The target is a type II toxin-antitoxin system toxin of the PemK/MazF family, from Lactobacillales: MKAMDIYIADVPFDDIDKSKVRPALVVKVSQNRVNVFKITSKYKNKSNVIKQLYYPIKEWKSAGLSHPSYVDTHRTYNLPQEKIFAKKPLGKLSDIDRIQLFEFIQAKLGEQKRQK

The starting design was a 70-residue minibinder: MSEEEIKKKAKEIMKEMIKELKKEGGEDSKQLAAMLEFLFEFMDVYYDIAKKNGKKNGFGFLEFLKKLKN

Backbone model:
Amino acid sequence: MKAMDIYIADVPFDDIDKSKVRPALVVKVSQNRVNVFKITSKYKNKSNVIKQLYYPIKEWKSAGLSHPSYVDTHRTYNLPQEKIFAKKPLGKLSDIDRIQLFEFIQAKLGEQKRQK
Amino acid sequence: MSEEEIKKKAKEIMKEMIKELKKEGGEDSKQLAAMLEFLFEFMDVYYDIAKKNGKKNGFGFLEFLKKLKN
């Protein structure tokens, strides 16, 4: 398991004591835990503020995803490793998406610091 | 500065900022720390891919971090 790999994981909802099995982008691997960004295909039902933190994956097919999908960058989720359901990743982001996601987050980070 | 020195300095700045943001402990600070952790973990991958595509060595990213820290 490495950063930029995509795994199927059981990711909790933000406000409800429920979870959903979905793709997740690995950010950091610790001893017993993994920090991930949530990947979702459900964009239209989100507020404009939330949508501005969704990175649209350009090459989602080559990344192993079945639908046009977004990386939800508004927070990470720290999951125990038993919430990651396979020993092999579903896929990984393409080089184009690795560059563009990095630049997307850099730009958002700069925007949020200025709001102070 | 060499490419290696640029990368090393950028990582040092990001580590310090992440530590300070986690110490603050608010939701906004946690979100900023998560963004910086992503950039920290993937900086080497980003530079390698950018280099293959003929992009510059990322001195601009170091300048971005210096400006952000201040």
């Amino acid at each position: 398991m490495k950063a930029m790999d995509i795994y199927i994981a059981d990711v909790p909802f933000d406000d409800i004591d429920k979870s959903k099995v979905r793709p997740a982008l690995v950010v950091k691997v610790s001893q017993n835990r993994v920090n991930v960004f949530k990947i979702t295909s459900k964009y239209k039902n989100k507020s404009n503020v939330i949508k501005q933190l969704y990175y649209p994956i350009k090459e989602w097919k080559s990344a192993g995803l079945s639908h046009p999908s977004y990386v939800d960058t508004h927070r990470t989720y720290n999951l125990p490793q038993e919430k990651i359901f396979a020993k092999k990743p579903l896929g990984k982001l393409s080089d184009i998406d690795r560059i563009q996601l990095f630049e997307f987050i850099q730009a958002k980070l700069g925007e949020q610091k200025r709001q102070k | 500065m060499s490419e290696e020195e640029i990368k090393k300095k950028a990582k040092e700045i990001m580590k310090e900022m992440i530590k300070e943001l986690k110490k603050e402990g608010g939701e906004d600070s946690k979100q900023l720390a998560a963004m910086l952790e992503f950039l920290f973990e993937f900086m080497d991958v980003y530079y390698d891919i950018a280099k293959k595509n003929g992009k510059k060595n990322g001195f601009g990213f170091l300048e971005f971090l210096k400006k952000l820290k201040n």

The site centred on the target helix running from Asp95 to Gln112, flanked by strand residues Met4, Val27, Lys28 and Phe37 and a loop carrying His74 to Thr76. The binder laid its second helix along this surface, supported by its third. All structures and outcomes here were computed, with no assay behind them. Swaps are always in the binder, and the residues they touch are the target's.

Round 1 changed phenylalanine 42 to glutamate and isoleucine 49 to leucine. Phe42 had rested on Met4 and Phe102, and Ile49 on Asp95, Arg98 and Ile99. Predicted binding was stronger, and this became the running best. Both new residues kept those partners, and Glu42 added a salt bridge to Arg98. That charge pairing plausibly helped, though neither swap was tested alone.

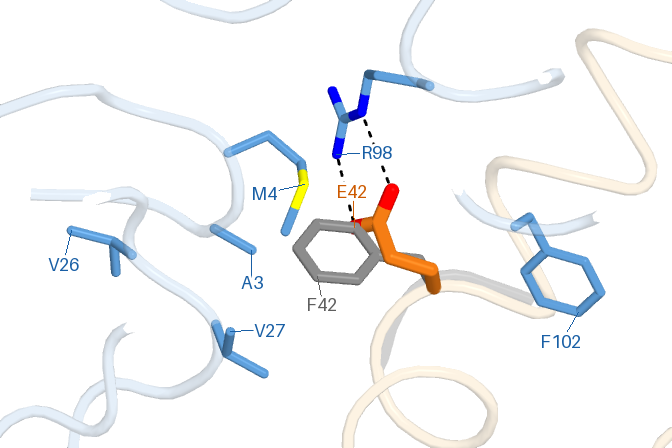
Phenylalanine 42 to glutamate near target Met4, Arg98 and Phe102, with the old side chain gray, the new one orange and target residues blue. Here and below, any dashes link polar atoms that lie close in one sampled model; the text goes by what most predictions agree on, which may be fewer bonds.

Round 2 took phenylalanine 38 to valine and phenylalanine 61 to tyrosine. Phe38 had sat among Met4, Val27, Phe37, Leu101, Phe102 and Ile105, while Phe61 lay against Phe102 and Gln106. The predicted loss was large. Tyr61 kept its partners, but Val38 no longer reached Met4, Leu101 or Phe102, suggesting an underfilled hydrophobic pocket.

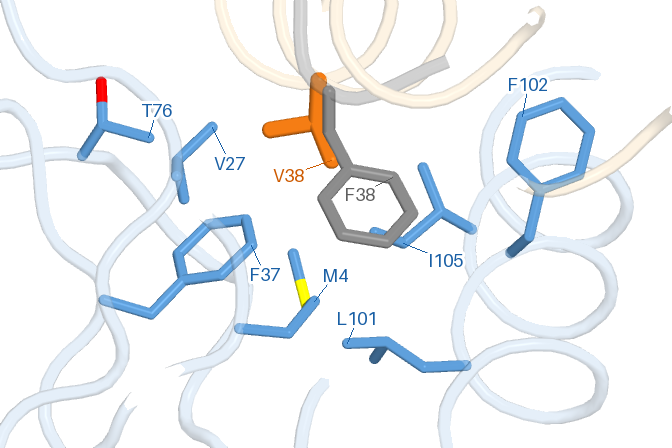
Phenylalanine 38 to valine among target Met4, Val27, Phe37, Leu101 and Phe102.

In round 3, phenylalanine 38 to glutamine in that pocket accompanied leucine 49 to alanine, beside Asp95, Arg98 and Ile99. Predicted binding was far weaker, and the binder could not be placed reliably. A polar amide probably suited the greasy pocket poorly, and alanine offered less surface for packing.

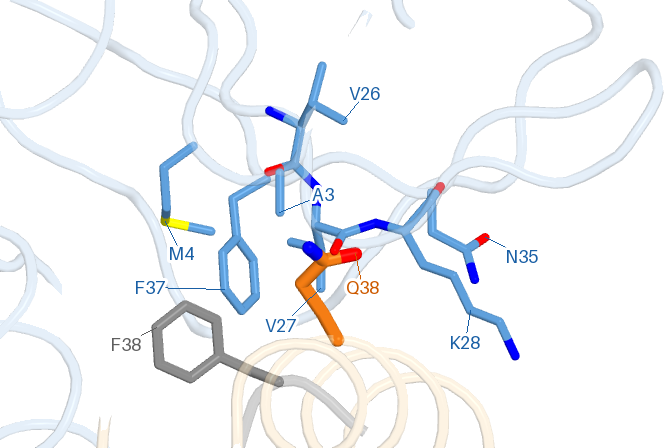
Phenylalanine 38 to glutamine, overlaid on the earlier pose, near target Met4, Val27 and Phe37.

Round 4 combined methionine 35 to leucine, lysine 55 to asparagine and phenylalanine 61 to valine. Met35 had touched Ile105, Lys108, Leu109 and Gln112, Lys55 had paired with Glu103, and Phe61 had covered Phe102 and Gln106. A predicted loss followed. Leu35 traded Lys108 and Gln112 for Thr73, the salt bridge vanished, and Val61 held only Phe102. The cost may have been shared among them.

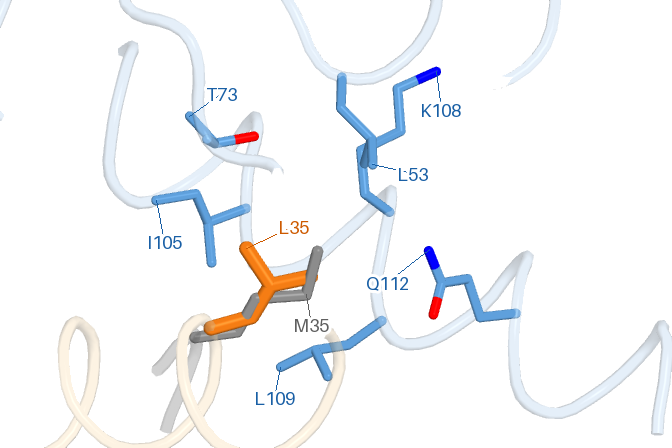
Methionine 35 to leucine near target Thr73, Ile105, Lys108 and Leu109.

Round 5 swapped methionine 35 to tyrosine, leucine 36 to methionine and phenylalanine 38 to glycine. The first two had shared Leu109, and Phe38 had filled the pocket. This brought a large predicted loss, with no dependable binding pose. Glycine would empty the pocket and loosen the helix, although the bulky tyrosine may also have interfered.

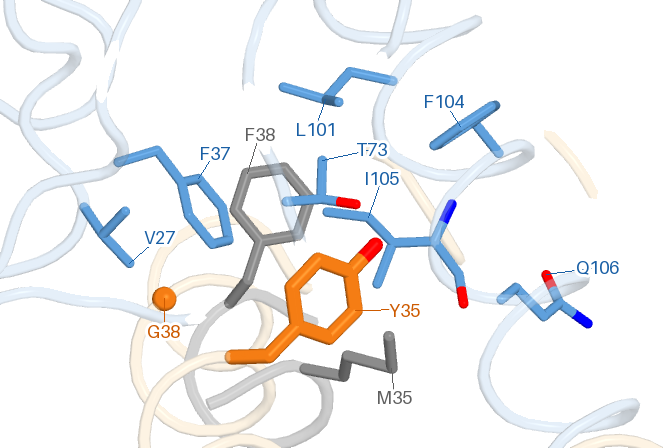
Methionine 35 to tyrosine and phenylalanine 38 to glycine, overlaid on the earlier pose, near target Phe37, Leu101 and Ile105.

Round 6 made the swaps glutamine 31 to threonine, leucine 32 to methionine and methionine 43 to leucine. The old residues had touched His74, Leu109 with Gln112, and Phe102, respectively. A predicted gain made this the running best. Met32 and Leu43 kept the same partners, while Thr31 hydrogen-bonded to Arg75 and the His74 backbone. The binder's Glu27 and Lys30 also engaged Arg75, and its Glu24 paired with Lys116. A firmer hold on the target loop seemed the likeliest explanation.

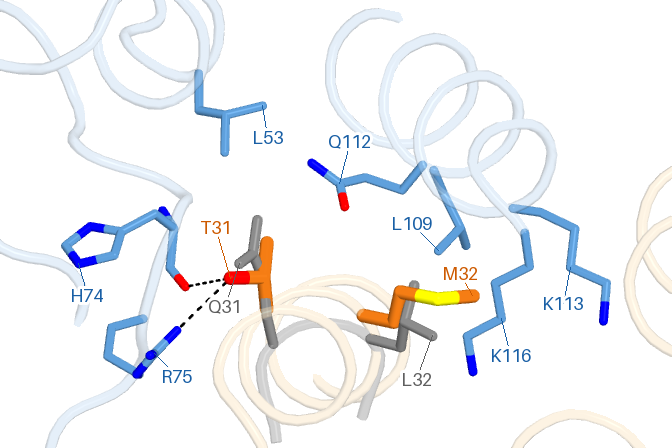
Glutamine 31 to threonine and leucine 32 to methionine beside target His74, Arg75, Leu109 and Gln112.

Round 7 changed glutamate 42 to serine and leucine 49 to aspartate, both previously in contact with Arg98. Predicted binding weakened. Ser42 retained only Phe102 and Asp49 only Ile99, so Arg98 lost both its salt bridge and its packing partner. The short aspartate did not take over the charge pairing, and may have been repelled by target Asp95.

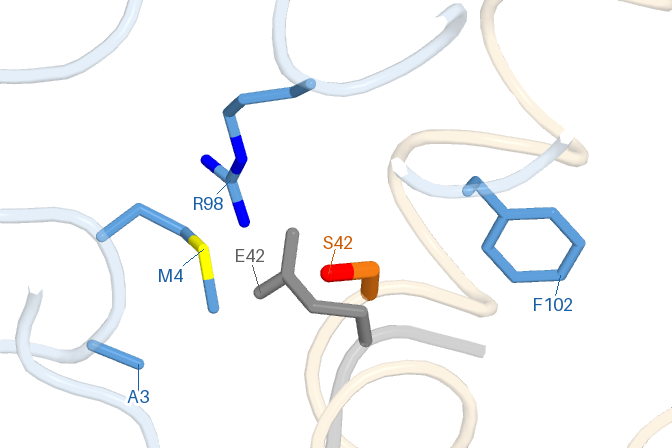
Glutamate 42 to serine near target Met4, Arg98 and Phe102.

Round 8 brought lysine 30 to glutamate, glutamate 41 to aspartate and glutamate 42 to arginine. Lys30 had leaned on Arg75, while the glutamates formed salt bridges with target Lys28 and Arg98. The prediction was much weaker binding, with the placement uncertain. Arg42 would face a like charge at Arg98, a plausible cause that was not isolated.

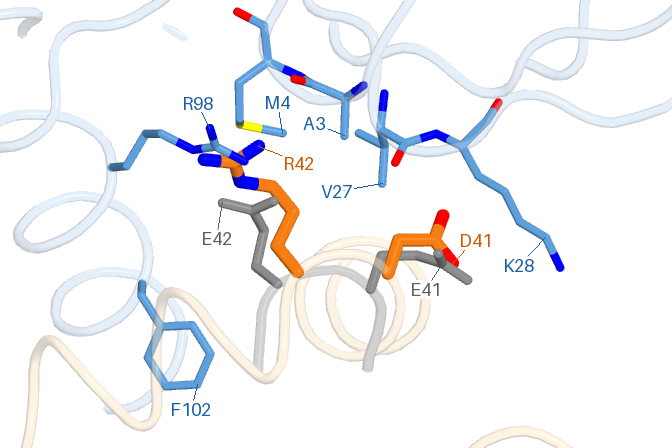
Glutamate 42 to arginine and glutamate 41 to aspartate, overlaid on the earlier pose, near target Lys28 and Arg98.

Round 9 paired glutamate 27 to tyrosine, at the salt bridge to Arg75, with phenylalanine 38 to isoleucine in the pocket. The result was a large predicted loss. Ile38 touched only Ala3, Tyr27 moved to Thr76 and the backbone of Tyr77 and Asn78, and the binder's Thr31 let go of the loop. Hydrophobicity alone apparently could not replace the ring.

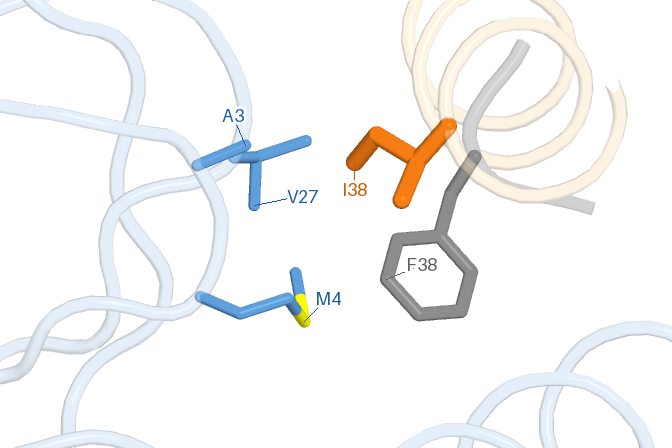
Phenylalanine 38 to isoleucine, with the old binder overlaid on the new pose, near target Ala3, Met4 and Val27.

Round 10 tried methionine 32 to glutamine and alanine 34 to glycine. Met32 had contacted Leu109 and Gln112, and Ala34 had contacted Arg75 and Thr76. Predicted binding was essentially unchanged, so neither swap was kept. Gln32 stayed on Leu109 and hydrogen-bonded to Lys113, perhaps offsetting lost packing, while Gly34 only grazed target Phe37 and Thr76.

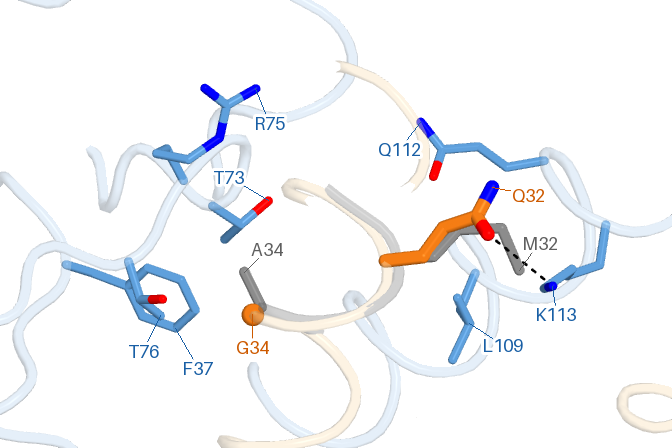
Methionine 32 to glutamine and alanine 34 to glycine near target Arg75, Thr76, Leu109 and Lys113.

In round 11 came aspartate 28 to tyrosine and leucine 39 to tryptophan. Asp28 had brushed Gln112, and Leu39 had nestled against Phe102 and Ile105. Predicted binding fell sharply. The binder adopted a different pose, with Tyr28 on Lys108 and Leu109 and Trp39 on Phe102 alone. The original fit may have lacked room for one or both rings.

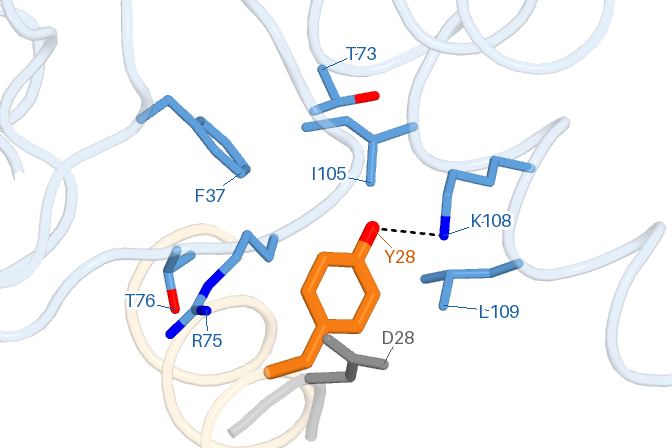
Aspartate 28 to tyrosine, with the old binder overlaid on the new pose, near target Lys108 and Leu109.

Round 12 combined glutamate 27 to proline, leucine 39 to isoleucine and alanine 50 to arginine. Glu27 had held Arg75, Leu39 had met Phe102 and Ile105, and Ala50 had no stable partner. The prediction stayed about level, leaving the running best in place. Pro27 lost Arg75, Ile39 added Gln106, and Arg50 skimmed Glu103. The salt bridge to Arg75 therefore looked dispensable in this combination.

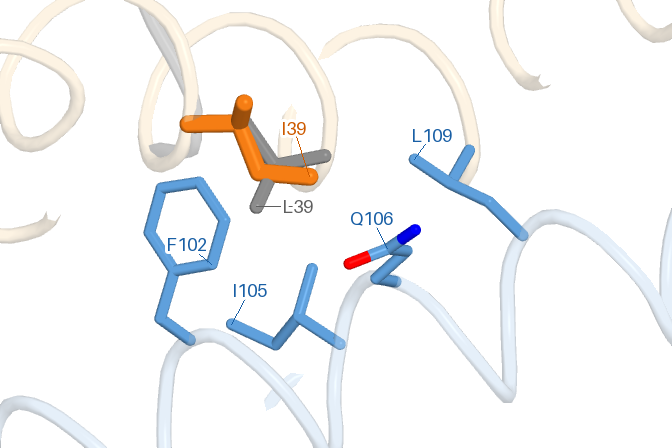
Leucine 39 to isoleucine beside target Phe102, Ile105 and Gln106.

Round 13 changed alanine 34 to glycine, glutamate 37 to leucine and asparagine 53 to arginine. Ala34 had rested on Arg75 and Thr76, Glu37 had hydrogen-bonded to Thr76, and Asn53 had just reached Ile99. Predicted binding strengthened, and all three were carried forward. Leu37 packed against target Val27 and Asn35, and Arg53 settled on Ile99. Gly34 again made little contact, so added packing from the other two was the more likely source.

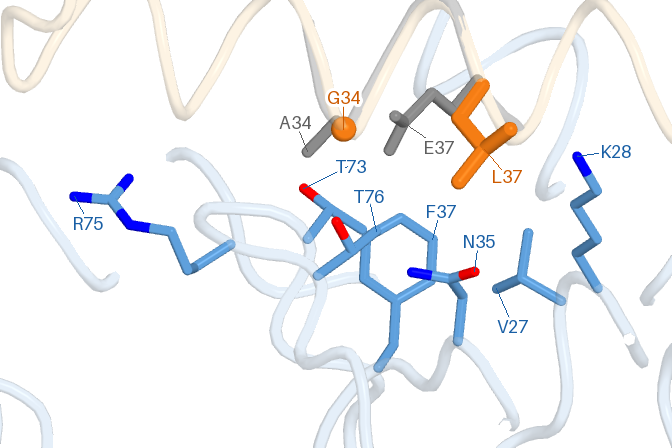
Alanine 34 to glycine and glutamate 37 to leucine near target Val27, Asn35, Phe37 and Thr76.

Round 14 swapped leucine 21 to methionine, leucine 39 to glutamate and phenylalanine 61 to asparagine. Leu21 had no regular target contact, whereas Leu39 and Phe61 both pressed on Phe102. The predicted loss was large, and no convincing pose emerged. Putting a charge and an amide against that hydrophobic face was probably costly.

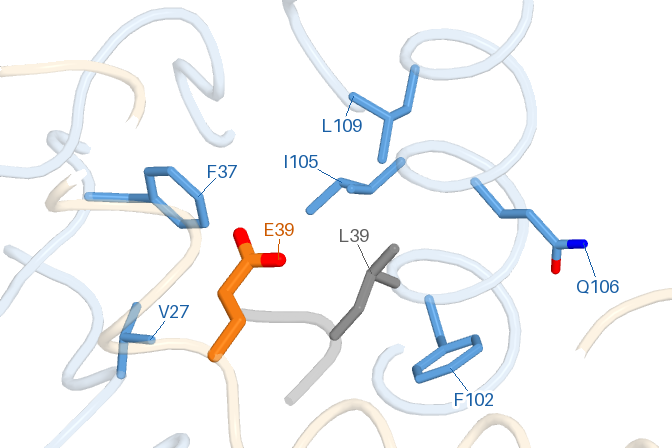
Leucine 39 to glutamate, overlaid on the earlier pose, near target Phe102, Ile105 and Leu109.

Round 15 took glutamate 20 to valine, away from the interface, and glutamate 41 to aspartate, against target Lys28. Predicted binding was weaker. Val20 remained out of contact, and Asp41 actually formed a salt bridge with Lys28, although the binder's Glu27, Lys30 and Leu37 lost some contacts. The local changes did not clearly explain the result.

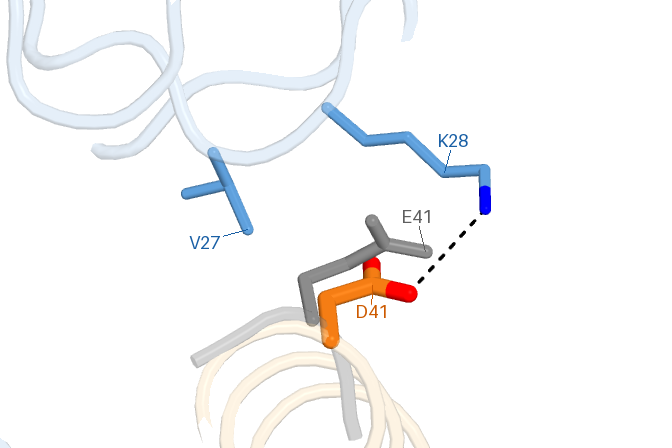
Glutamate 41 to aspartate beside target Val27 and Lys28.

Round 16 introduced glutamate 27 to asparagine, glutamate 41 to tyrosine and lysine 67 to aspartate. The glutamates had met Arg75 and target Lys28, and Lys67 had lightly touched Lys113. A large predicted loss resulted. Asn27 and Asp67 found no lasting partners, and Tyr41 lay on Ala3 instead of Lys28. Removing two acids from beside basic target residues may have had a cumulative cost.

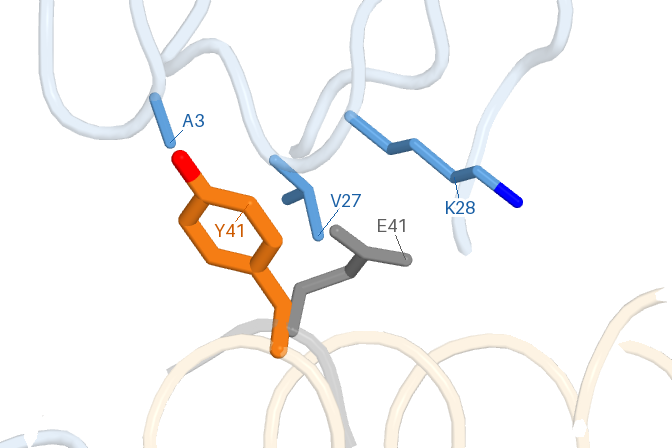
Glutamate 41 to tyrosine near target Ala3, Val27 and Lys28.

Round 17 combined glutamate 27 to tyrosine, leucine 37 to isoleucine and tyrosine 46 to histidine. Glu27 had held Arg75, Leu37 had touched target Val27 and Asn35, and Tyr46 had covered Ile99 and Phe102 while hydrogen-bonding to Glu103. Predicted binding held steady, and the swaps were dropped. Tyr27 stayed with Arg75, Ile37 shifted to target Lys28, and His46 kept Ile99 and Phe102 but lost Glu103, suggesting that packing mattered more there than the hydrogen bond. Tolerance of Tyr27 here also pointed to Ile38 as the trouble in round 9.

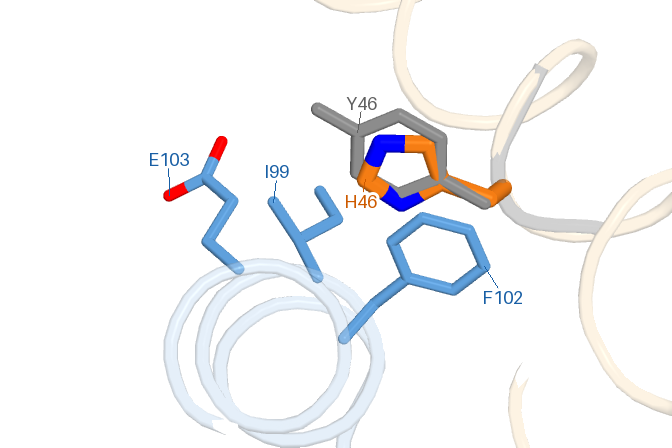
Tyrosine 46 to histidine beside target Ile99, Phe102 and Glu103.

Round 18 changed glutamate 27 to arginine, at Arg75, and leucine 68 to glycine, at Leu109 and Lys113. This gave a predicted loss. Arg27 disengaged, and Gly68 kept only a glancing contact with Lys113. Charge repulsion and lost hydrophobic cover could each have contributed.

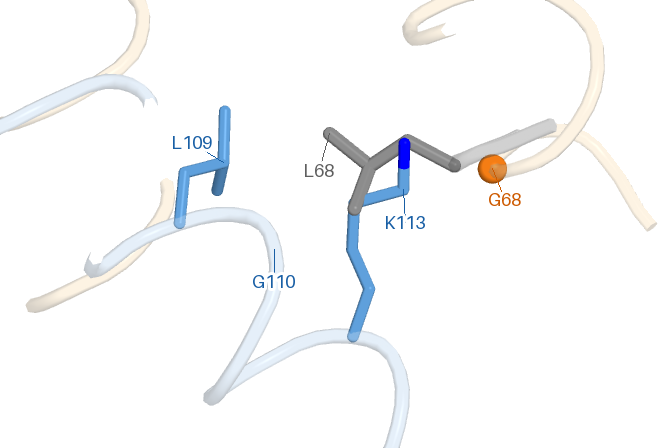
Leucine 68 to glycine near target Leu109, Gly110 and Lys113.

Round 19 made the swaps leucine 39 to methionine, phenylalanine 61 to valine and asparagine 70 to glutamine. Leu39 had touched Phe102 and Ile105, Phe61 had touched Phe102 and Gln106, and Asn70 had no consistent partner. There was no appreciable predicted change. Met39 kept its partners and added Gln106, perhaps compensating as Val61 drew back, while Gln70 brushed Lys113.

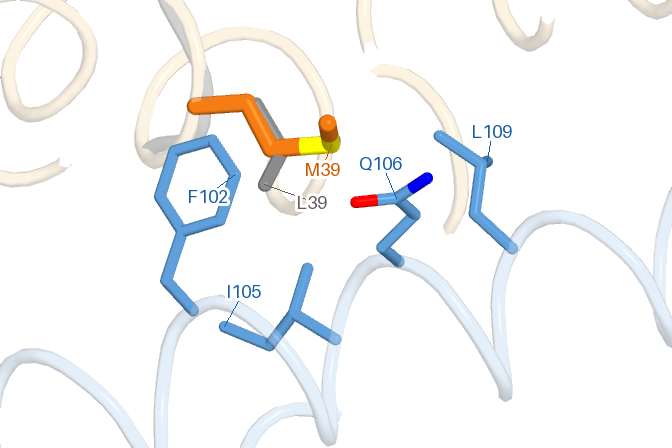
Leucine 39 to methionine beside target Phe102, Ile105 and Gln106.

The best design overall came from round 13 and also carried the swaps from rounds 1 and 6. It had a confidently modelled interface and far stronger predicted binding than the start: MSEEEIKKKAKEIMKEMIKELKKEGGEDSKTMAGMLLFLFEELDVYYDLAKKRGKKNGFGFLEFLKKLKN

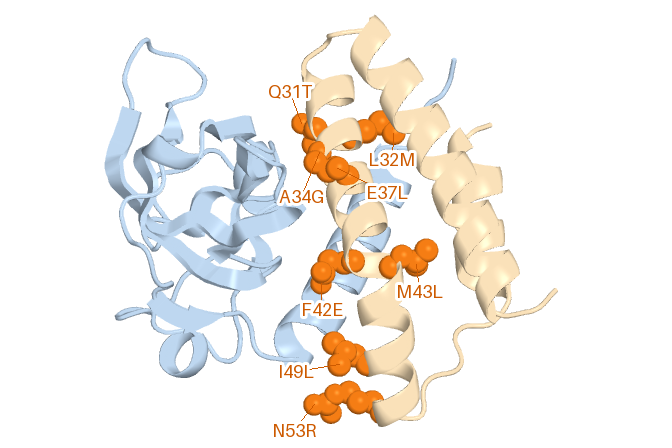
The whole final complex, with the target pale blue, the binder pale orange and side chains that differ from the start as orange spheres.

Above all, the predictions favored phenylalanine at binder position 38, in the pocket lined by target Met4, Val27, Phe37, Leu101, Phe102 and Ile105. Every variant replacing it suffered a large predicted loss, though each carried other swaps too. They also favored a medium-sized hydrophobic residue at 39, with leucine, isoleucine and methionine all tolerated. The best design further covered the target helix with Met35, Leu43, Tyr46, Leu49, Phe61, Phe64 and Leu68.

Around that core, the favored binder placed glutamate at 42 opposite Arg98, glutamate at 41 beside target Lys28 and threonine at 31 against the His74 loop, with Leu37 and Arg53 extending the packing. Positions 27, 32 and 34 seemed more forgiving. The predictions argued against shrinking position 38, putting charge or great bulk at 39, stripping hydrophobic cover from 49 or 68, and facing target Arg75 or Arg98 with another arginine.